# Nanobody design against a Leptospiraceae HPt domain-containing protein

The target is an HPt domain-containing protein from a Leptospiraceae bacterium.

Target sequence: MQPDEPLNYSAITELADGDVAFLKEFIESMQTTLTDFDRDFRMHLLERNTEKLRAMVHNMKPTLEGFGMHSLTEHIRTARELAHAAHCDERQLRSSADDVRRAIAELKGYLRVKADGLP

Starting nanobody, numbered sequentially along the chain: QVKLEESGGGSVQTGGSLRLTCAASGRTFVLRTMGWFRQAPGKEREFVSGINLLSGSKGYADSVKGRFTISRDNAKNTVDLQMNSLKPEDTAIYYCAAALNFYSLSRESHWRYWGQGTQVTVSS

Co-folded model of the target and the binder:
């Protein structure tokens, strides 16, 4: 059954292949990366630093695509389009950054519940 | 688990060269990047060079560009740092590091695994 998951958790458990300690490590690494990404993405977005945005998204792409983070990916795309626009309202940038933050919060909460369920 | 082991450190005179190697063992297929940091006495640890294990893209600190070259061998799970035109300022403990998830090579918090370090000393 394909549930309404904010990411593909089975892809993560497949990497761990039954190694619970590694699974916990991987989830912690992902949590840290998402927290830092949220902060840096918002900063560069509001500065309209499109080169930094491109670089960080490029490097994040294997995580976004490999673990099915579709909602976050779409919000990132929308935010970057606004940053490239010739006439972009600061309010729109902030709202888009908030959408990215909410998508990240959902991912982090989901992962926390999964990690709490591990022995 | 992933373990990293550095080799190739030592002493050379200014202008000399050294080649560092980092060997990864364990669940290496999960790694996204490997790289090098260094720490001189009394200073904070700083990024030197890193390589994206999927794309092959490389990054270098400004202080080493043109003098250091990072390379990888995915079959052997090793990453090398060729250090040429060495200066006394390059004297430091060099640490291999690896990351599971990252969006920036220079963000130290992304680097989950660290080696024990190898000393590089460049004399005048």
């Amino acid at each position: 059954m394909q549930p309404d998951e904010p990411l593909n958790y089975s892809a993560i458990t497949e990497l761990a292949d039954g190694d619970v300690a590694f699974l916990k490590e991987f989830i912690e690494s992902m949590q840290t990366t998402l927290t830092d990404f949220d902060r840096d993405f918002r900063m560069h977005l509001l500065e309209r630093n499109t080169e930094k945005l491109r670089a960080m998204v490029h490097n994040m792409k294997p995580t976004l695509e490999g673990f099915g983070m579709h909602s976050l990916t779409e919000h990132i795309r929308t935010a970057r389009e606004l940053a490239h626009a010739a006439h972009c309202d600061e309010r729109q940038l902030r709202s888009s950054a908030d959408d990215v933050r909410r998508a990240i919060a959902e991912l982090k909460g989901y992962l926390r519940v999964k990690a709490d369920g591990l022995p | 688990q992933v373990k990293l082991e550095e080799s190739g450190g030592g002493s050379v005179q200014t202008g000399g060269s050294l080649r560092l190697t980092c060997a990864a063992s364990g669940r290496t297929f999960v790694l996204r990047t490997m790289g090098w940091f260094r720490q001189a006495p009394g200073k904070e640890r700083e990024f030197v060079s890193g390589i994206n294990l999927l794309s092959g893209s490389k990054g270098y600190a400004d202080s080493v560009k043109g003098r250091f070259t990072i390379s990888r061998d995915n079959a052997k799970n090793t990453v090398d740092l060729q250090m040429n035109s060495l200066k006394p300022e390059d004297t430091a403990i060099y640490y291999c590091a690896a990351a599971l998830n990252f969006y920036s090579l220079s963000r130290e918090s992304h680097w989950r695994y660290w080696g024990q370090g190898t000393q590089v000393t460049v004399s005048s």

All structures and binding effects described here are model predictions, not experimental observations.

## Round 1: Y113R

Swapping Y to R at position 113, in CDR3, leaves predicted binding about the same. R113 forms a salt bridge with target E25, but the starting design has no reliable pose for comparison. The starting sequence remains the baseline.

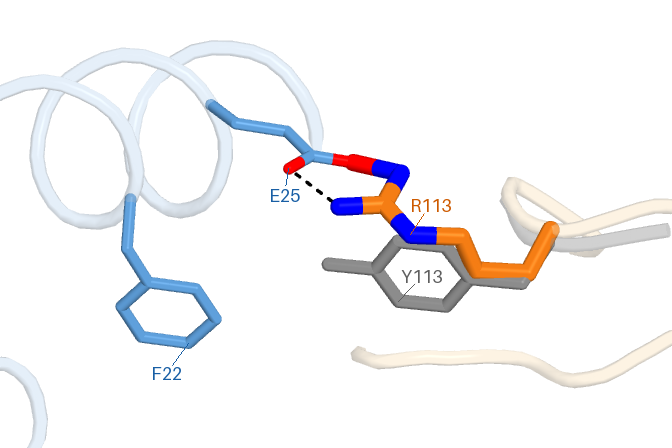
Y113R beside target F22 and E25, with the old side chain in gray, the new one in orange and target residues in blue. The close-ups each come from a single predicted structure, whose polar contacts are dashed; some don't hold up in repeat predictions, and the text doesn't count them.

## Round 2: N101L and H110Q

With N to L at position 101 and H to Q at position 110, both in CDR3, predicted binding is much stronger. The previously uncertain pose settles, with L101 against target F26, S29, M30, T33 and T63. Q110 makes no persistent contact. Leucine plausibly suits this largely nonpolar helical surface better than asparagine, although neither swap is tested alone. Both enter the baseline.

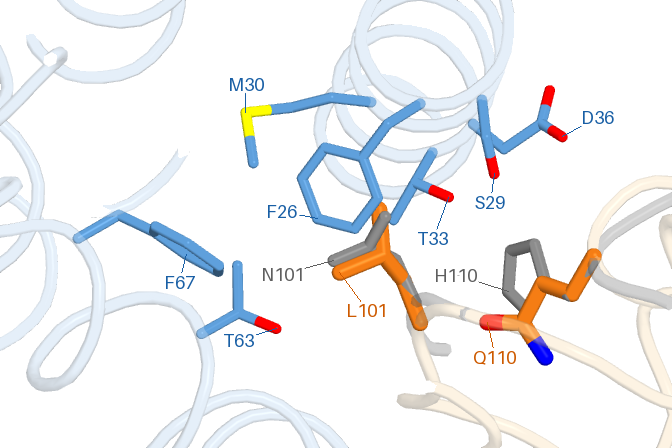
N101L and H110Q with target F26, S29, M30, T33, D36, T63 and F67.

## Round 3: F102G and R107Y

Two CDR3 swaps, F to G at position 102 and R to Y at position 107, give weaker predicted binding. F102 rests against target N59, which glycine hardly reaches. R107 forms a salt bridge with target D40, despite the like charge of target R39 nearby. Y107 instead hydrogen-bonds to D40 and lies against target D36 and D40. Either loss could matter, and neither swap is kept.

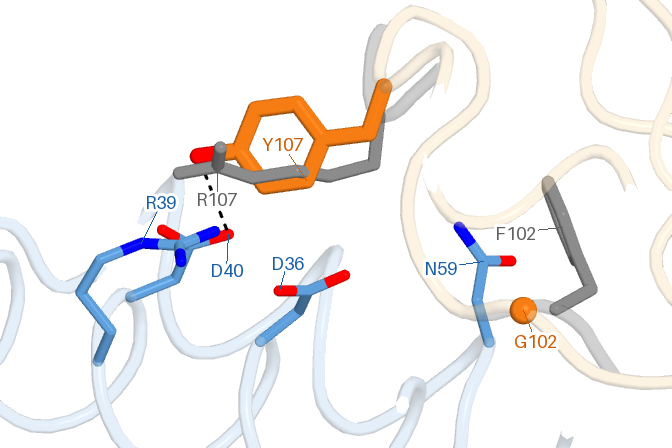
R107Y and F102G with target D36, R39, D40 and N59.

## Round 4: F102L and R107H

Predicted binding is also weaker with F to L at position 102 and R to H at position 107. L102 only grazes target N59, and H107 replaces the salt bridge to target D40 with a hydrogen bond. Removing arginine's charge from beside target R39 apparently does not compensate. The baseline is unchanged.

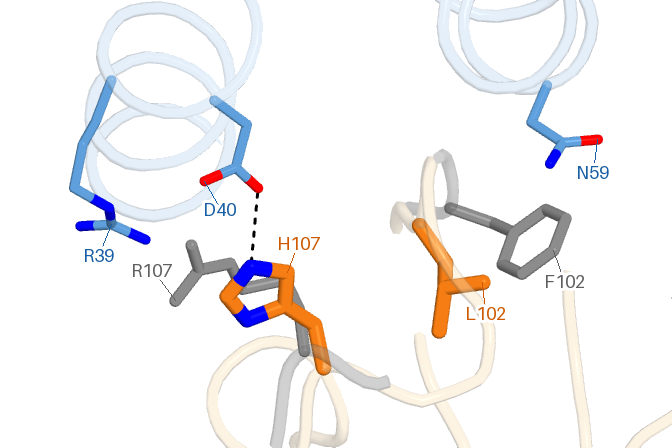
R107H and F102L with target R39, D40 and N59.

## Round 5: F102R

On its own, F to R at position 102 makes predicted binding weaker. Arginine keeps little of the contact with target N59. Binder Q110 gains a hydrogen bond to target D36, while binder Y103 loses its packing on target T33. The flexible, charged side chain may support the loop less well, and the baseline retains F102.

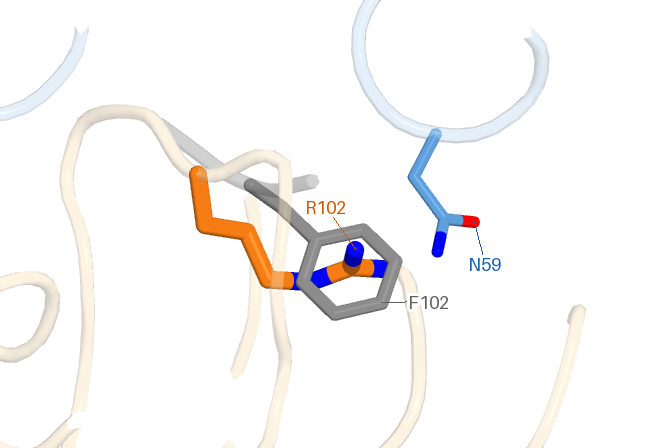
F102R beside target N59.

## Round 6: R32K and S106A

Combining R to K at position 32, in CDR1, with S to A at position 106, in CDR3, yields stronger predicted binding. Neither position holds a lasting target contact before or after, so the contacts do not explain the gain. Both swaps join the baseline.

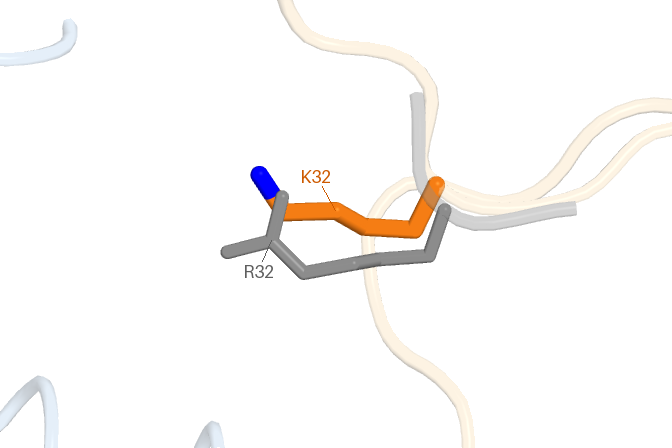
R32K, with no target residue close enough to draw.

## Round 7: R27K and Y103P

When R to K at position 27, in CDR1, accompanies Y to P at position 103, in CDR3, predicted binding is weaker. R27 hydrogen-bonds to the backbone of target L15 and A16, contacts A16 and F22, and forms a salt bridge with D19. Lysine keeps only the salt bridge.

Y103 lies against target T33, D36, F37, D40, M56, N59 and M60, with hydrogen bonds to D40 and the D36 backbone. Proline retains just a backbone hydrogen bond to N59. Binder R112 also loses its salt bridge with target E28. New contacts from binder F102 and Q110 seem insufficient to offset these losses, and the pair is dropped.

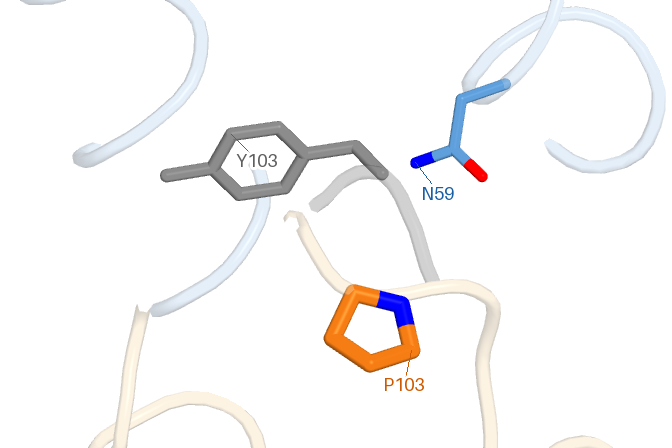
Y103P beside target N59, with the old binder superimposed on the new pose.

## Round 8: V30G and F102D

V to G at position 30, in CDR1, together with F to D at position 102, makes predicted binding much weaker. The baseline sets V30 against target F22 and F102 against target N59, whereas the variant has no dependable pose. Lost nonpolar packing and the added charge are both possible causes. Neither swap carries forward.

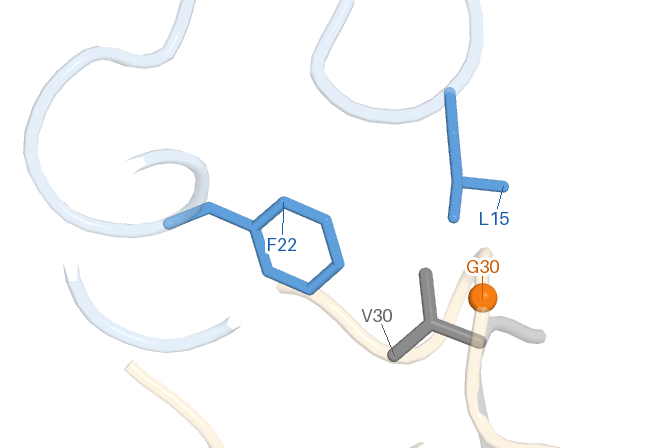
V30G near target L15 and F22.

## Round 9: W111Y

Predicted binding is stronger after W to Y at position 111, in CDR3. Neither aromatic residue consistently touches the target, and binder R107 loses its packing on target D36. The benefit may be indirect, since the contacts do not account for it. Y111 becomes part of the baseline.

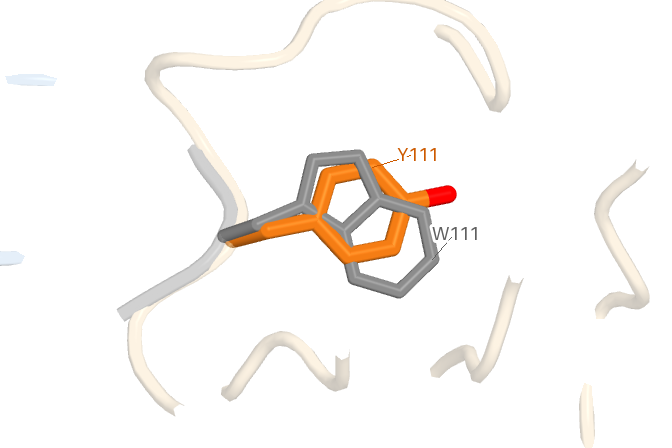
W111Y, with no target residue within drawing range.

## Round 10: F102V

F to V at position 102 has essentially no effect on predicted binding. Valine only brushes target N59, M60 and T63. Binder R107 and Q110 gain contacts with target D36 and T33, respectively, while binder V30, L101 and Y103 each lose some contact. These shifts may cancel out, and they suggest that reduced N59 packing alone does not explain the earlier results at this position. F102 stays.

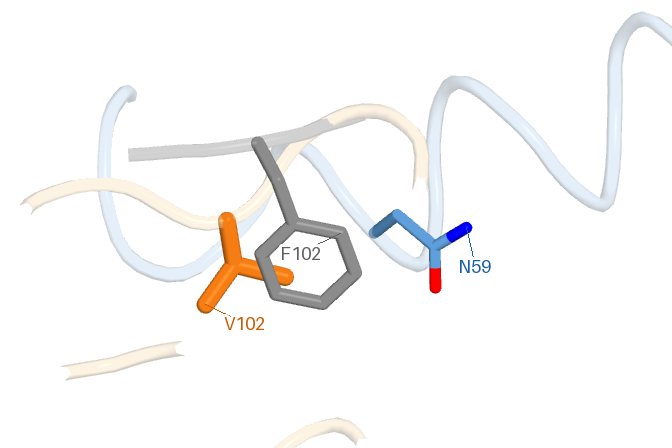
F102V beside target N59.

## Round 11: R27K and Y103P

On the current baseline, R to K at position 27 and Y to P at position 103 leave predicted binding much weaker. K27 keeps the salt bridge with target D19 and the hydrogen bond to the A16 backbone, but loses L15 and F22. P103 gives up tyrosine's broad packing and hydrogen bonds, scarcely meeting target N59. The larger loss of contact is at position 103, though the two effects are not separated. The baseline holds.

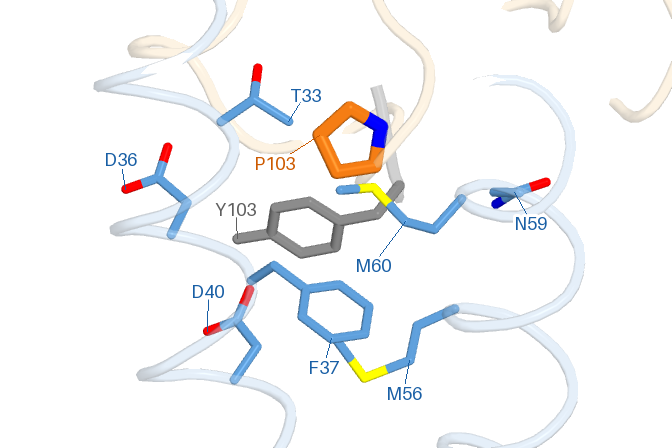
Y103P with target T33, D36, F37, D40, M56, N59 and M60.

## Round 12: Y103R

The single swap Y to R at position 103 results in much weaker predicted binding. No reliable pose remains, even though arginine could in principle pair with target D36 or D40. The site probably needs what tyrosine combines: a ring for target F37, M56 and M60, and a hydroxyl for hydrogen bonding. Y103 is retained.

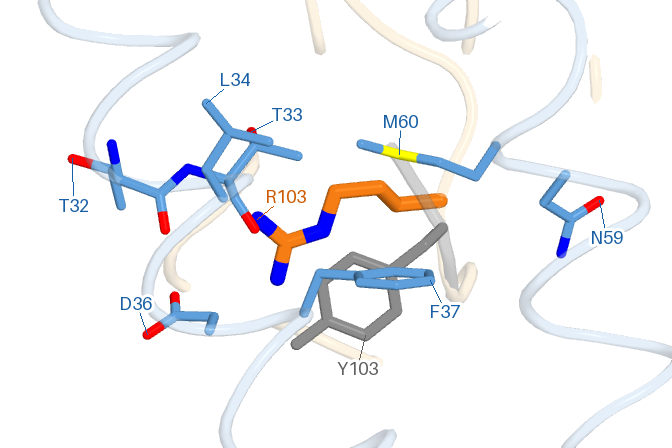
Y103R superimposed on the earlier design's pose, near target T33, D36, F37, N59 and M60.

## Round 13: Y103R and Y113R

With Y to R at both positions 103 and 113, predicted binding is again much weaker. The nanobody adopts a different pose, in which R103 leaves the tyrosine site for a salt bridge with target E25. Y113 had packed against and hydrogen-bonded to E25, whereas R113 reaches target D17 and the L15 backbone. The new charge pairs appear to be poor replacements for the original interface, and both swaps are discarded.

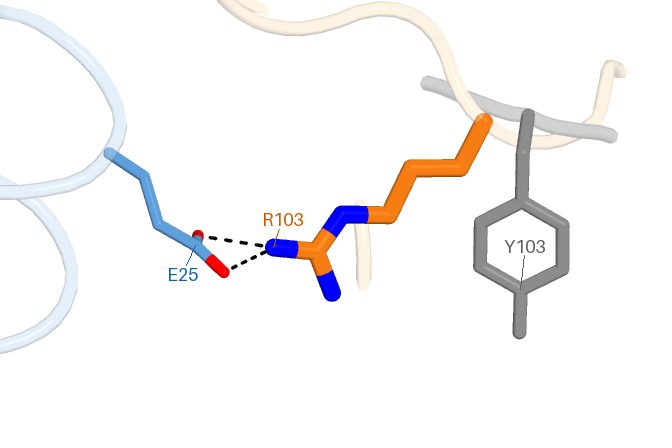
Y103R beside target E25, with the old binder superimposed on the new pose.

## Round 14: V30A and L101R

Pairing V to A at position 30 with L to R at position 101 gives much weaker predicted binding. The pose becomes uncertain. In the baseline, V30 contacts target L15 and F22, and L101 covers the patch around target F26 and M30. Alanine offers less nonpolar surface and arginine brings a charge that is costly to bury, so either could be responsible. The baseline stands.

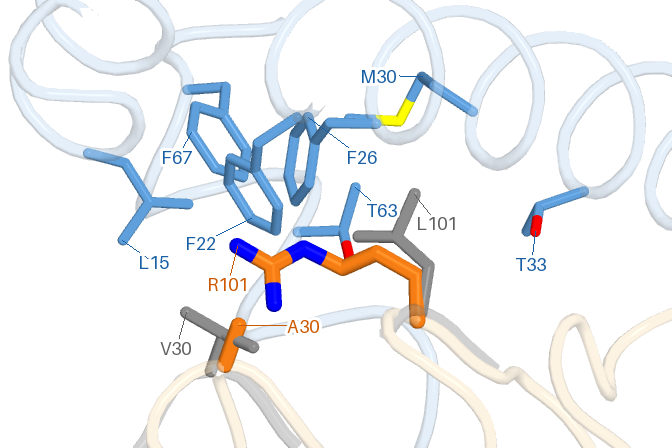
L101R and V30A with target L15, F22, F26, M30, T33, T63 and F67.

## Round 15: L100Q

Predicted binding hardly changes with L to Q at position 100, in CDR3. Leucine contacts target F22 and F26, while glutamine keeps only F26, and binder R112 loses its packing on target E25. In possible compensation, CDR2 residues N52, L54 and S55 gain contacts with target N59, P62 and H58, respectively. The swap is not adopted.

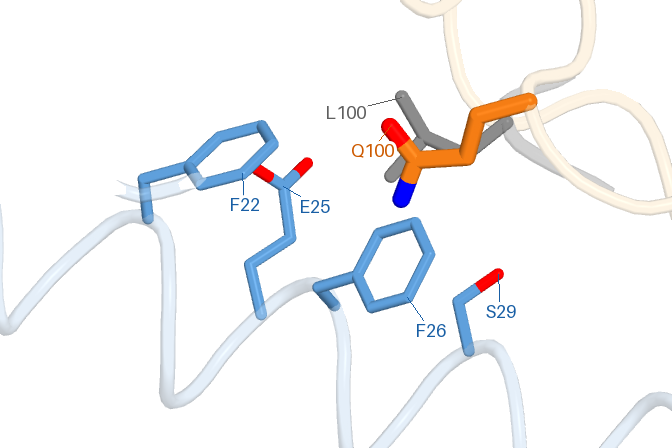
L100Q with target F22, E25, F26 and S29.

## Round 16: N52D

After N to D at position 52, in CDR2, predicted binding is stronger. N52 has only marginal contact with target N59, and D52 has no persistent contact. Binder R27 loses its hydrogen bond to the backbone of target A16. These changes do not explain the improvement. D52 enters the baseline.

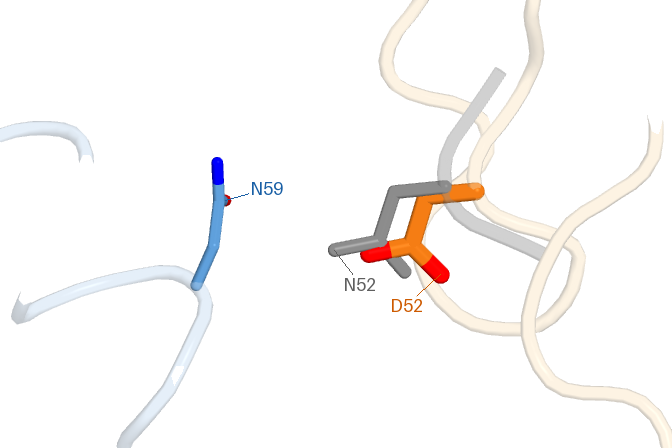
N52D near target N59.

## Final design and target preferences

The best design is the round 16 baseline, which carries R32K, N52D, N101L, S106A, H110Q and W111Y. Its interface is confidently modelled, and its predicted binding is much stronger than that of the starting nanobody.

Final sequence: QVKLEESGGGSVQTGGSLRLTCAASGRTFVLKTMGWFRQAPGKEREFVSGIDLLSGSKGYADSVKGRFTISRDNAKNTVDLQMNSLKPEDTAIYYCAAALLFYSLARESQYRYWGQGTQVTVSS

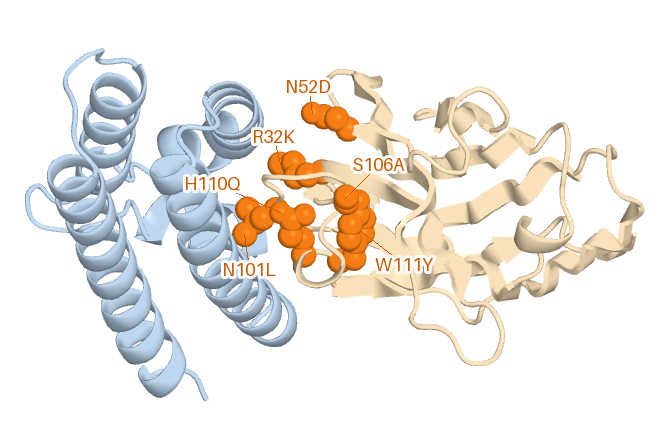
The final complex, with the target in pale blue, the binder in pale orange and side chains that differ from the start as orange spheres.

The predictions favor a CDR3 core with leucine at position 101, against target F26, M30 and their neighbors, and tyrosine at 103, spanning target F37, M56 and M60 while hydrogen-bonding to D40. In CDR1, V30 covers target L15 and F22, and R27 reaches D19 and the L15 backbone. Polar contacts border this core: binder R107 with target D40, S109 with D36, R112 with E28 and Y113 with E25.

Position 100 tolerates leucine or glutamine, and position 102 phenylalanine or valine. Swaps away from the contact surface can also help, for reasons that remain unclear. The predictions disfavor arginine at 102 or 103. On evidence from paired swaps only, they also argue against proline at 103, a charge at 101, a smaller residue at 30 and replacing the arginines at 27 and 107.